# Substitutions in an antibody Fv against a sulfur carrier protein

The target was the molybdopterin synthase sulfur carrier subunit from the Terrabacteria group.

Target sequence: MATIRIPTPMRRYTNGERLITVTAGTLAAAIADLDRRFPGVRERLLDGEGQLHRFVSVFVGEEDVRLLQGLETPVDEQTEISIIPAMAGGGH

Starting Fv, with VH and VL each numbered sequentially: VH: EVQLVESGGGLVQPGGSLRLSCAASGFTLSRYAMHWVRQAPGKGLEWVASIDGGGRITYYADSVKGRFTISADTSKNTAYLQMNSLRAEDTAVYYCARYSLRRRPGTPIMGAYWGQGTLVTVSS VL: DIQMTQSPSSLSASVGDRVTITCRASQDILNRLAWYQQKPGKAPKLLIYSATSLASGVPSRFSGSRSGTDFTLTISSLQPEDFATYYCQQFGDNGYIITFGQGTKVEIK

Here is the predicted structure of the unmutated complex.
């Protein structure tokens, strides 16, 4: 099992939980497991084309998946997944 | 410790083919997206092709679609660029590159790793 | 595709001058932009990443800034070793399509 760290702005979608244990395997599988338990969270992470939202960064361990394998990035047991909202200079 | 070494460049006639290699050391190539970037003599950097770390998804610049194929061999820790139907405008130094962005307290740290380049000359 | 428009194409400056180079992205790329220095016969060297963060070992006279889709590289006091060509590179879409600005050649008078 792997762990997803939920950023403060998203904790209302996970019933206030900061750390969620999810299925190991790939990032895609971990997100699907997270959404199964907290319906609606997928739409905060993925766009309508099924890709990571531009405004979200996801790290598997310490590395940004956009420069690895994206949604197919392997997620081992005991790996921490971090979700970080990207700052859009002023948010507008 | 991370090193990328391109090879396979040379002189080729228009319409010919070459296969470039990017041998990686100090990291597992299949874990990272890999990229080819070229630079024609006296010109700027041009992105050419990318492959995801799993080898499942490839991306190409419009100027090379249908003629170039990027691939990877995980057993050899090597990425490839197969170049077919070569044209004079494909004359360039070809670099392979790998990037990473690591979390740290405070500012994340980017790694940008480039090989030395290999020259491809397409000329009659 | 995301297009990067870099200006100027070249400039000449004296040692000690403040130099400013700009890139504009054709759409929002957040802070996902890097600046490189390239000297003849060498691969590009990373200067700035994430729009504003200084790479390890790069002198503090280099800085980056962002305003919306406009990005700026500044050299606060030009040194003789700063003769080079500079490029921006975007990582804003999916991290695989990584297009460059056309480059800015900086010549020391």
């Amino acid at each position: 099992m792997a762990t997803i760290r939920i950023p403060t702005p998203m904790r209302r979608y996970t019933n206030g939980e900061r750390l969620i244990t999810v299925t190991a395997g790939t990032l895609a599988a971990a997100i699907a497991d997270l959404d199964r338990r907290f319906p609606g969270v997928r739409e905060r992470l993925l766009d309508g084309e099924g890709q990571l939202h531009r405004f979200v960064s996801v790290f598997v361990g310490e590395e940004d998946v956009r420069l690895l394998q994206g949604l197919e990035t392997p997620v081992d047991e005991q790996t921490e997944i971090s979700i970080i909202p990207a700052m859009a200079g002023g948010g507008h | 410790e991370v090193q990328l070494v391109e090879s396979g460049g040379g002189l080729v006639q228009p319409g010919g083919s070459l296969r470039l290699s990017c041998a990686a050391s100090g990291f597992t190539l299949s874990r990272y997206a890999m990229h080819w970037v070229r630079q024609a003599p006296g010109k700027g950097l041009e992105w050419v092709a990318s492959i995801d770390g799993g080898g499942r998804i490839t991306y190409y610049a419009d100027s090379v679609k249908g003629r170039f194929t990027i691939s990877a061999d995980t057993s050899k820790n090597t990425a490839y660029l197969q170049m077919n139907s070569l044209r004079a405008e494909d004359t360039a130094v070809y670099y392979c590159a790998r990037y990473s962005l690591r979390r740290r307290p405070g500012t994340p740290i980017m790694g940008a790793y480039w090989g030395q380049g290999t020259l491809v000359t397409v000329s009659s | 595709d995301i297009q990067m428009t870099q200006s100027p194409s070249s400039l000449s400056a004296s040692v000690g001058d403040r130099v400013t180079i700009t890139c504009r992205a054709s759409q929002d790329i957040l802070n996902r932009l890097a600046w490189y220095q390239q000297k003849p016969g060498k691969a590009p060297k990373l200067l700035i990443y994430s729009a504003t963060s200084l790479a390890s070992g790069v002198p503090s006279r280099f800085s980056g800034s962002r305003s919306g889709t406009d990005f700026t590289l500044t050299i606060s006091s030009l040194q003789p070793e700063d003769f080079a060509t500079y490029y921006c590179q975007q990582f804003g879409d999916n991290g695989y399509i990584i297009t460059f600005g056309q480059g800015t050649k900086v010549e020391i008078k």

All structures and binding effects here were computed, and none was tested experimentally.

## Variant 1

The starting Fv, the first template, received VH tyrosine 32 to tryptophan, VH arginine 103 to glycine and VL asparagine 94 to phenylalanine. On the target, the tyrosine had contacted Glu63 and Leu68, the arginine had met Phe59, Glu62 and Ser82, and the asparagine had grazed Arg66.

The predicted grip loosened sharply. No reliable pose emerged to show which substitution was responsible, and the template stayed.

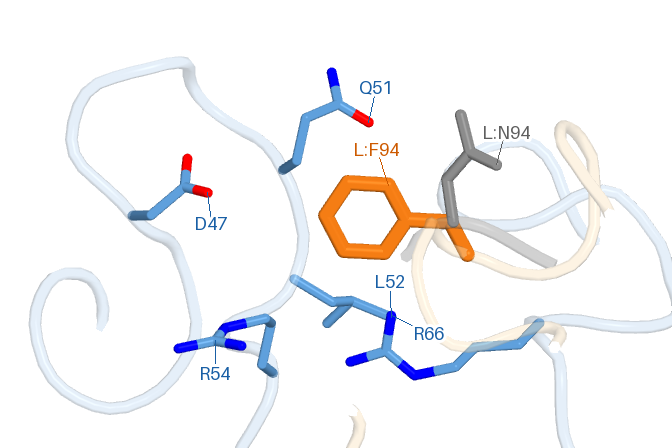
VL asparagine 94 (gray) to phenylalanine (orange), overlaid on the template's pose near target Arg54 and Arg66 (blue). Throughout, dashed lines are the polar contacts of just the one model drawn; the text follows the consensus of the predictions, so the two can differ.

## Variant 2

The sole substitution was VH arginine 103 to tyrosine. The arginine had packed against target Phe59, Glu62 and Ser82, hydrogen-bonding to the serine.

Predicted binding went up, making this the template. The tyrosine kept a backbone hydrogen bond to target Glu62, still met Phe59 and traded Ser82 for Ile84. Its ring probably suited this hydrophobic patch better than a charged group. Elsewhere, VH Arg31 and Gly54 gained hydrogen bonds to target Val60 and Gln69.

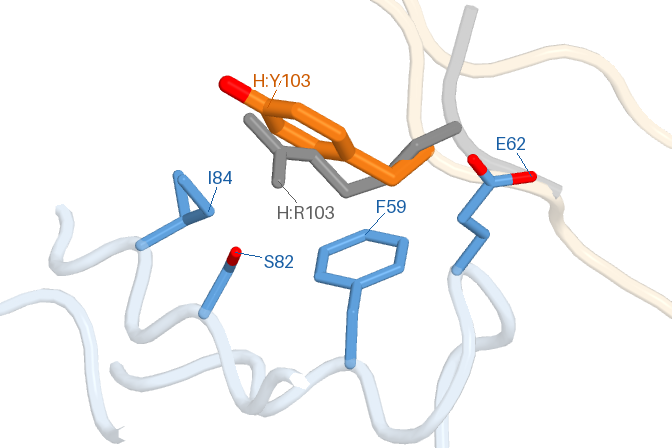
VH arginine 103 to tyrosine, with target Phe59, Glu62, Ser82 and Ile84.

## Variant 3

VH tyrosine 103 to aspartate accompanied VL glycine 95 to methionine and VL tyrosine 96 to arginine. The VH ring had covered target Phe59, Glu62 and Ile84, while the VL residues had hydrogen-bonded to the target backbone at Arg66 and Leu68.

Modeled association was strongly disfavored relative to the template, which was retained. The pose was uncertain, but aspartate may have been repelled by target Glu62.

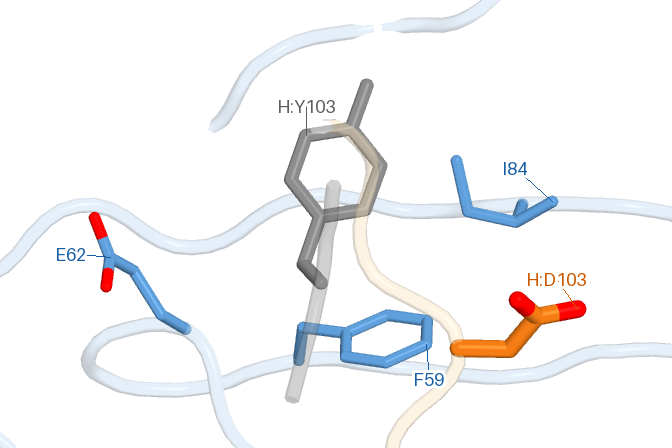
VH tyrosine 103 to aspartate, overlaid on the template's pose near target Phe59, Glu62 and Ile84.

## Variant 4

This variant paired VH tyrosine 32 to glycine with VH serine 100 to threonine. The tyrosine had lain against target Glu63 and Leu68, and the serine had brushed Glu63 and Leu67.

The modeled complex seemed much more loosely bound, and both were dropped. The new residues only skimmed the target, and neighboring VH Arg31 and Ala33 lost hydrogen bonds. Removing the ring may have left that loop unsupported.

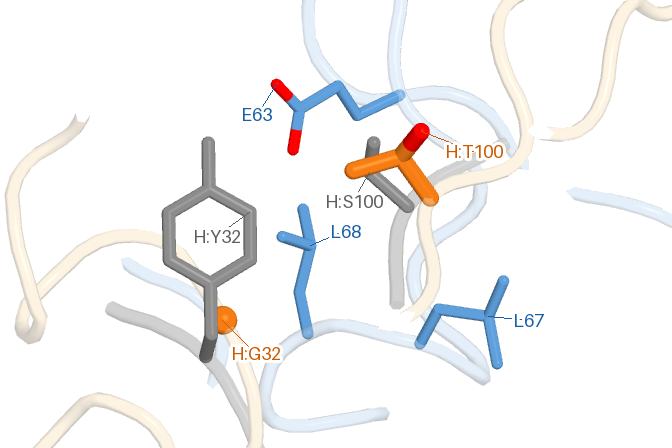
VH tyrosine 32 to glycine and serine 100 to threonine, with target Glu63, Leu67 and Leu68.

## Variant 5

VH arginine 102 to alanine joined VH proline 108 to leucine and VL glycine 95 to leucine. The arginine had formed salt bridges with target Glu62 and Glu63, the proline had grazed Phe59, and the glycine had hydrogen-bonded to Arg66's backbone.

The predicted grip slackened greatly, leaving the template unchanged. Lost charge pairing was a plausible cause, though no dependable pose supported it.

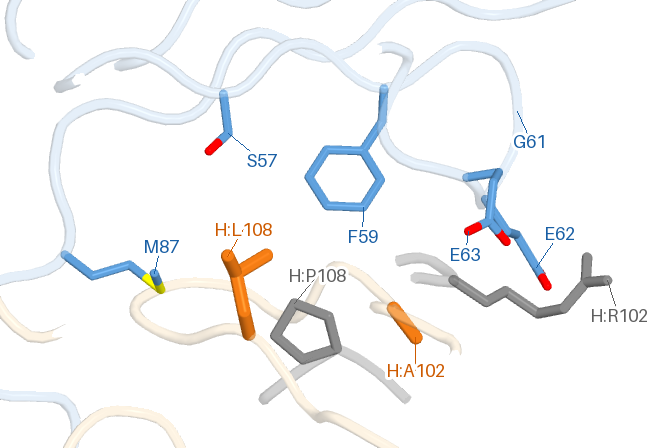
VH arginine 102 to alanine and proline 108 to leucine, with target Phe59, Glu62 and Glu63.

## Variant 6

VH received alanine 33 to serine, glycine 53 to alanine and tyrosine 103 to leucine. Originally, the alanine had made backbone hydrogen bonds with target Leu67 and Leu68, the glycine had skimmed Leu68 and Gln69, and the tyrosine had covered the Phe59 patch.

Predicted binding fell steeply, and none was kept. With the pose unresolved, contacts could not explain why.

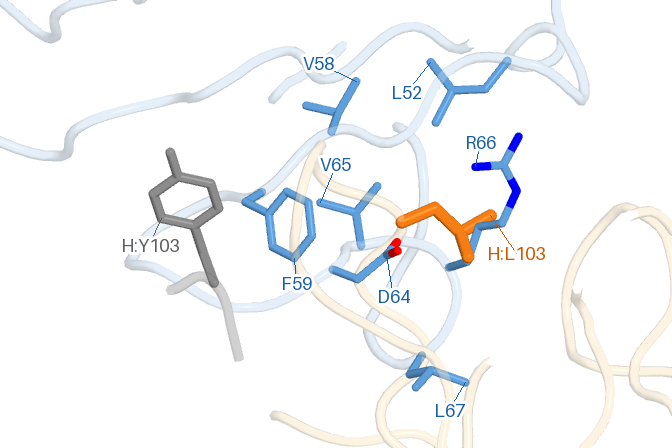
VH tyrosine 103 to leucine, overlaid on the template's pose, with target Phe59, Asp64 and Leu67.

## Variant 7

VH threonine 28 to serine came with VH tyrosine 32 to phenylalanine and VL isoleucine 98 to histidine. Only the tyrosine had made steady contact, hydrogen-bonding to target Glu63 and packing against it and Leu68.

Modeled association was favored, and this became the template. Phenylalanine preserved the packing, suggesting that the hydroxyl was dispensable. The serine made no steady contact, and the histidine grazed target Leu67. A backbone bond to target Leu68 shifted from VH Ala33 to Gly53, and VH Arg31 lost a salt bridge. No substitution could be credited alone.

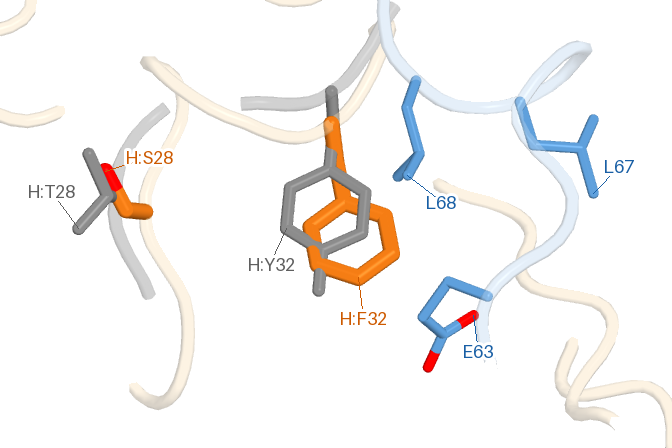
VH tyrosine 32 to phenylalanine and threonine 28 to serine, with target Glu63, Leu67 and Leu68.

## Variant 8

The substitutions were VH aspartate 52 to methionine, VH leucine 101 to methionine and VL glycine 92 to tryptophan. The aspartate had brushed target Leu68 and Gln69, the leucine had held Asp64, and the glycine had lacked steady contact.

The modeled complex seemed far looser, so the template stood. VH Met101 still held target Asp64, VH Met52 packed against target Gln69, and the tryptophan reached target Arg54 and Phe55. However, VH Arg31 and Gly53 lost hydrogen bonds, suggesting that added bulk displaced existing contacts.

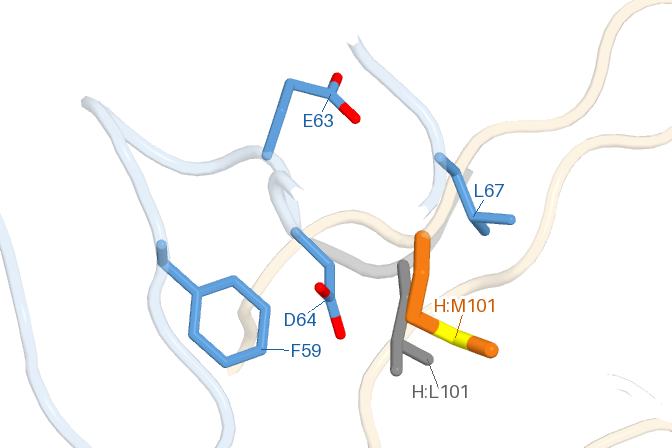
VH leucine 101 to methionine, with target Phe59, Glu63, Asp64 and Leu67.

## Variant 9

VH tyrosine 103 to leucine was tried alone. The ring had rested on target Phe59, Glu62, Ser82 and Ile84.

The predicted grip weakened drastically, and tyrosine stayed. No trustworthy pose emerged. Hydrophobicity alone apparently did not suffice: branched leucine lacks the reach and flat surface that tyrosine and arginine share.

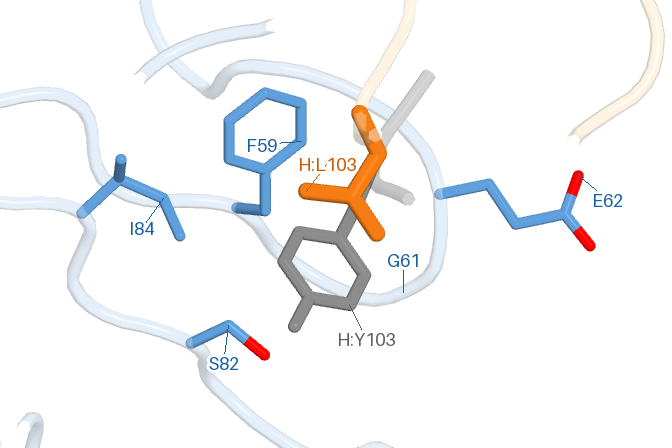
VH tyrosine 103 to leucine, with target Phe59, Glu62, Ser82 and Ile84.

## Variant 10

VH alanine 33 to serine and tyrosine 103 to histidine accompanied VL arginine 32 to threonine. The alanine had hydrogen-bonded to target Leu67, the tyrosine had covered the Phe59 patch, and the arginine had hydrogen-bonded to target Arg54 and Ser57.

Predicted binding dropped sharply, and all were discarded. The shorter histidine and threonine may have fallen short of their partners, but the pose was too uncertain to tell.

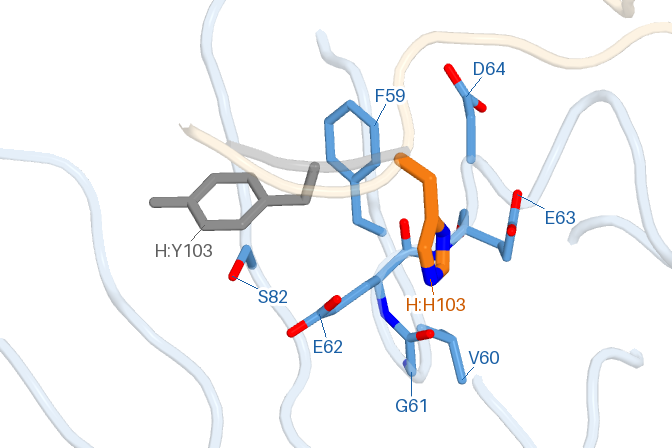
VH tyrosine 103 to histidine, overlaid on the template's pose near target Phe59, Glu62 and Ser82.

## Variant 11

VH leucine 101 to lysine was paired with VL arginine 32 to tryptophan. The leucine had held target Asp64, while the arginine had bonded to target Arg54 and Ser57, close to the like-charged Arg66.

Modeled association was heavily disfavored, and the template remained. There was no credible pose, though losing the arginine's hydrogen bonds may have outweighed any relief from repulsion.

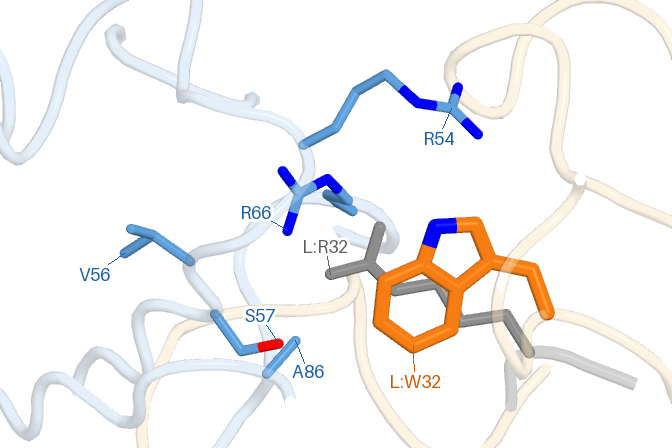
VL arginine 32 to tryptophan, overlaid on the template's pose near target Arg54, Ser57 and Arg66.

## Variant 12

In CDR-H3, VH proline 105 to arginine joined VH proline 108 to valine. The former proline had made no steady contact, and the latter had packed against target Phe59.

The modeled complex seemed more tightly bound, and the variant became the template. The arginine found no steady partner and the valine only grazed target Phe59, so direct contacts did not explain the gain. Removing prolines perhaps let the loop resettle, as VH Leu101 shifted its packing from target Asp64 to Leu67.

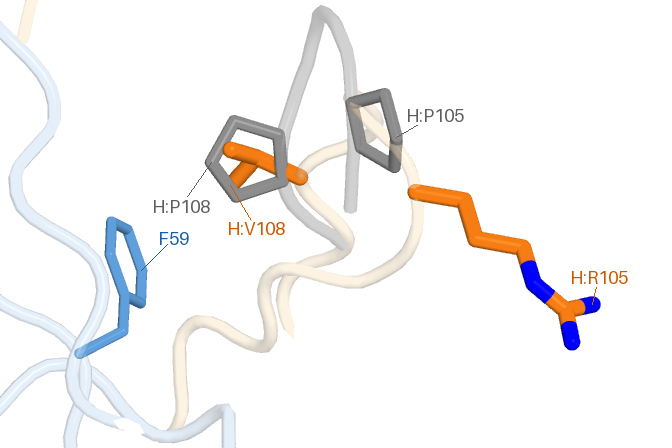
VH proline 108 to valine and proline 105 to arginine, with target Phe59.

## Variant 13

VH glycine 53 to aspartate altered a CDR-H2 residue whose backbone had hydrogen-bonded to that of target Leu68.

The predicted grip loosened severely, so glycine was kept. Modeling gave no convincing pose, but such a close backbone approach probably left little room for a charged side chain.

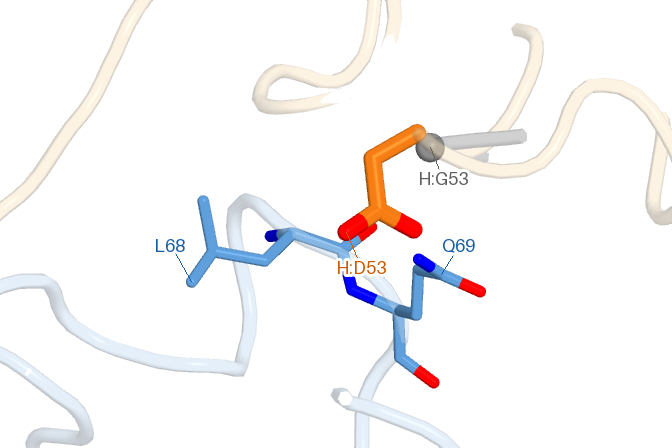
VH glycine 53 to aspartate, overlaid on the template's pose near target Leu68 and Gln69.

## Variant 14

VH received aspartate 52 to threonine, tyrosine 103 to histidine and arginine 104 to tryptophan. The aspartate had brushed target Leu68 and Gln69, the tyrosine had covered Phe59, Ser82 and Ile84, and the arginine had paired with Glu62.

Predicted binding went far down, and the template stayed. Threonine only grazed target Leu68, histidine lost Ser82, and tryptophan met Glu62 without a salt bridge. The smaller ring and missing charge may both have contributed.

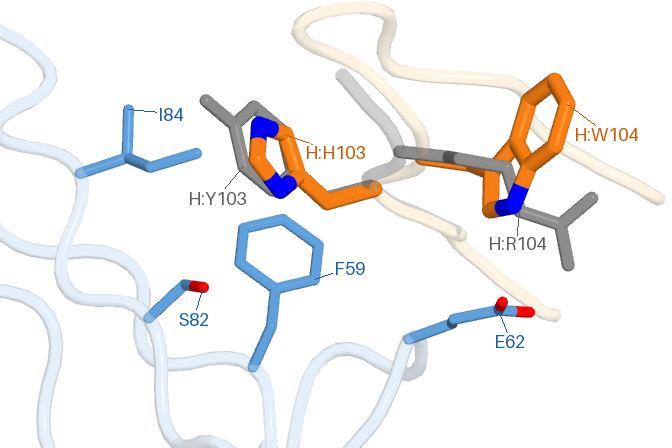
VH tyrosine 103 to histidine and arginine 104 to tryptophan, with target Phe59, Glu62, Ser82 and Ile84.

## Variant 15

VH serine 30 to arginine accompanied VH tyrosine 103 to serine. The original serine's backbone had hydrogen-bonded to target Gln69, and the tyrosine had spanned Phe59, Ser82 and Ile84.

Modeled association was strongly disfavored, and neither was kept. VH Arg30 merely brushed target Gln69, while VH Ser103 lost target Ser82 and Ile84, probably being too short to span the patch.

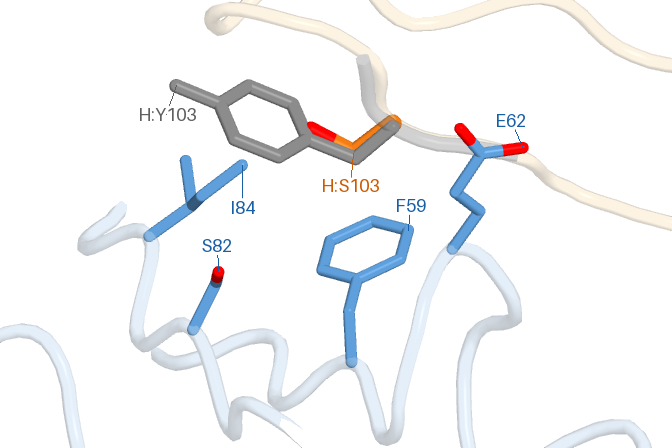
VH tyrosine 103 to serine, with target Phe59, Glu62, Ser82 and Ile84.

## What the predictions favored

Variant 12 was best overall, with far stronger predicted binding than the starting Fv. It carried VH Ser28, Phe32, Tyr103, Arg105 and Val108, plus VL His98.

Final sequence: VH: EVQLVESGGGLVQPGGSLRLSCAASGFSLSRFAMHWVRQAPGKGLEWVASIDGGGRITYYADSVKGRFTISADTSKNTAYLQMNSLRAEDTAVYYCARYSLRYRRGTVIMGAYWGQGTLVTVSS VL: DIQMTQSPSSLSASVGDRVTITCRASQDILNRLAWYQQKPGKAPKLLIYSATSLASGVPSRFSGSRSGTDFTLTISSLQPEDFATYYCQQFGDNGYIHTFGQGTKVEIK

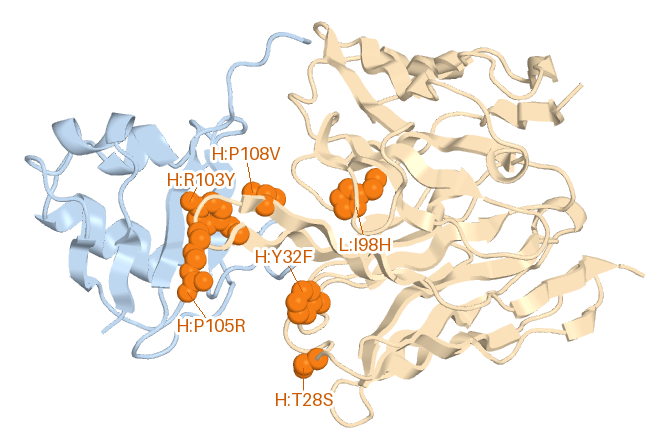
The final complex, with the target pale blue, the Fv pale orange and substituted side chains as orange spheres.

The predictions most clearly favored tyrosine at VH 103, across target Phe59, Ser82 and Ile84, and glycine at VH 53, against the backbone of target Leu68. Combined substitutions more tentatively supported a phenyl ring at VH 32, arginines at VH 102 and 104 facing target Glu63 and Glu62, and a hydrogen-bonding arginine at VL 32. The best model also surrounded target Leu67 with hydrophobic VH Tyr99, VH Leu101 and VL Phe91, and paired VL Asp28 with target Arg54.

The changes to avoid were smaller side chains at VH 103, removal of positive charge opposite the glutamates, and added bulk that cost hydrogen bonds to the target's backbone.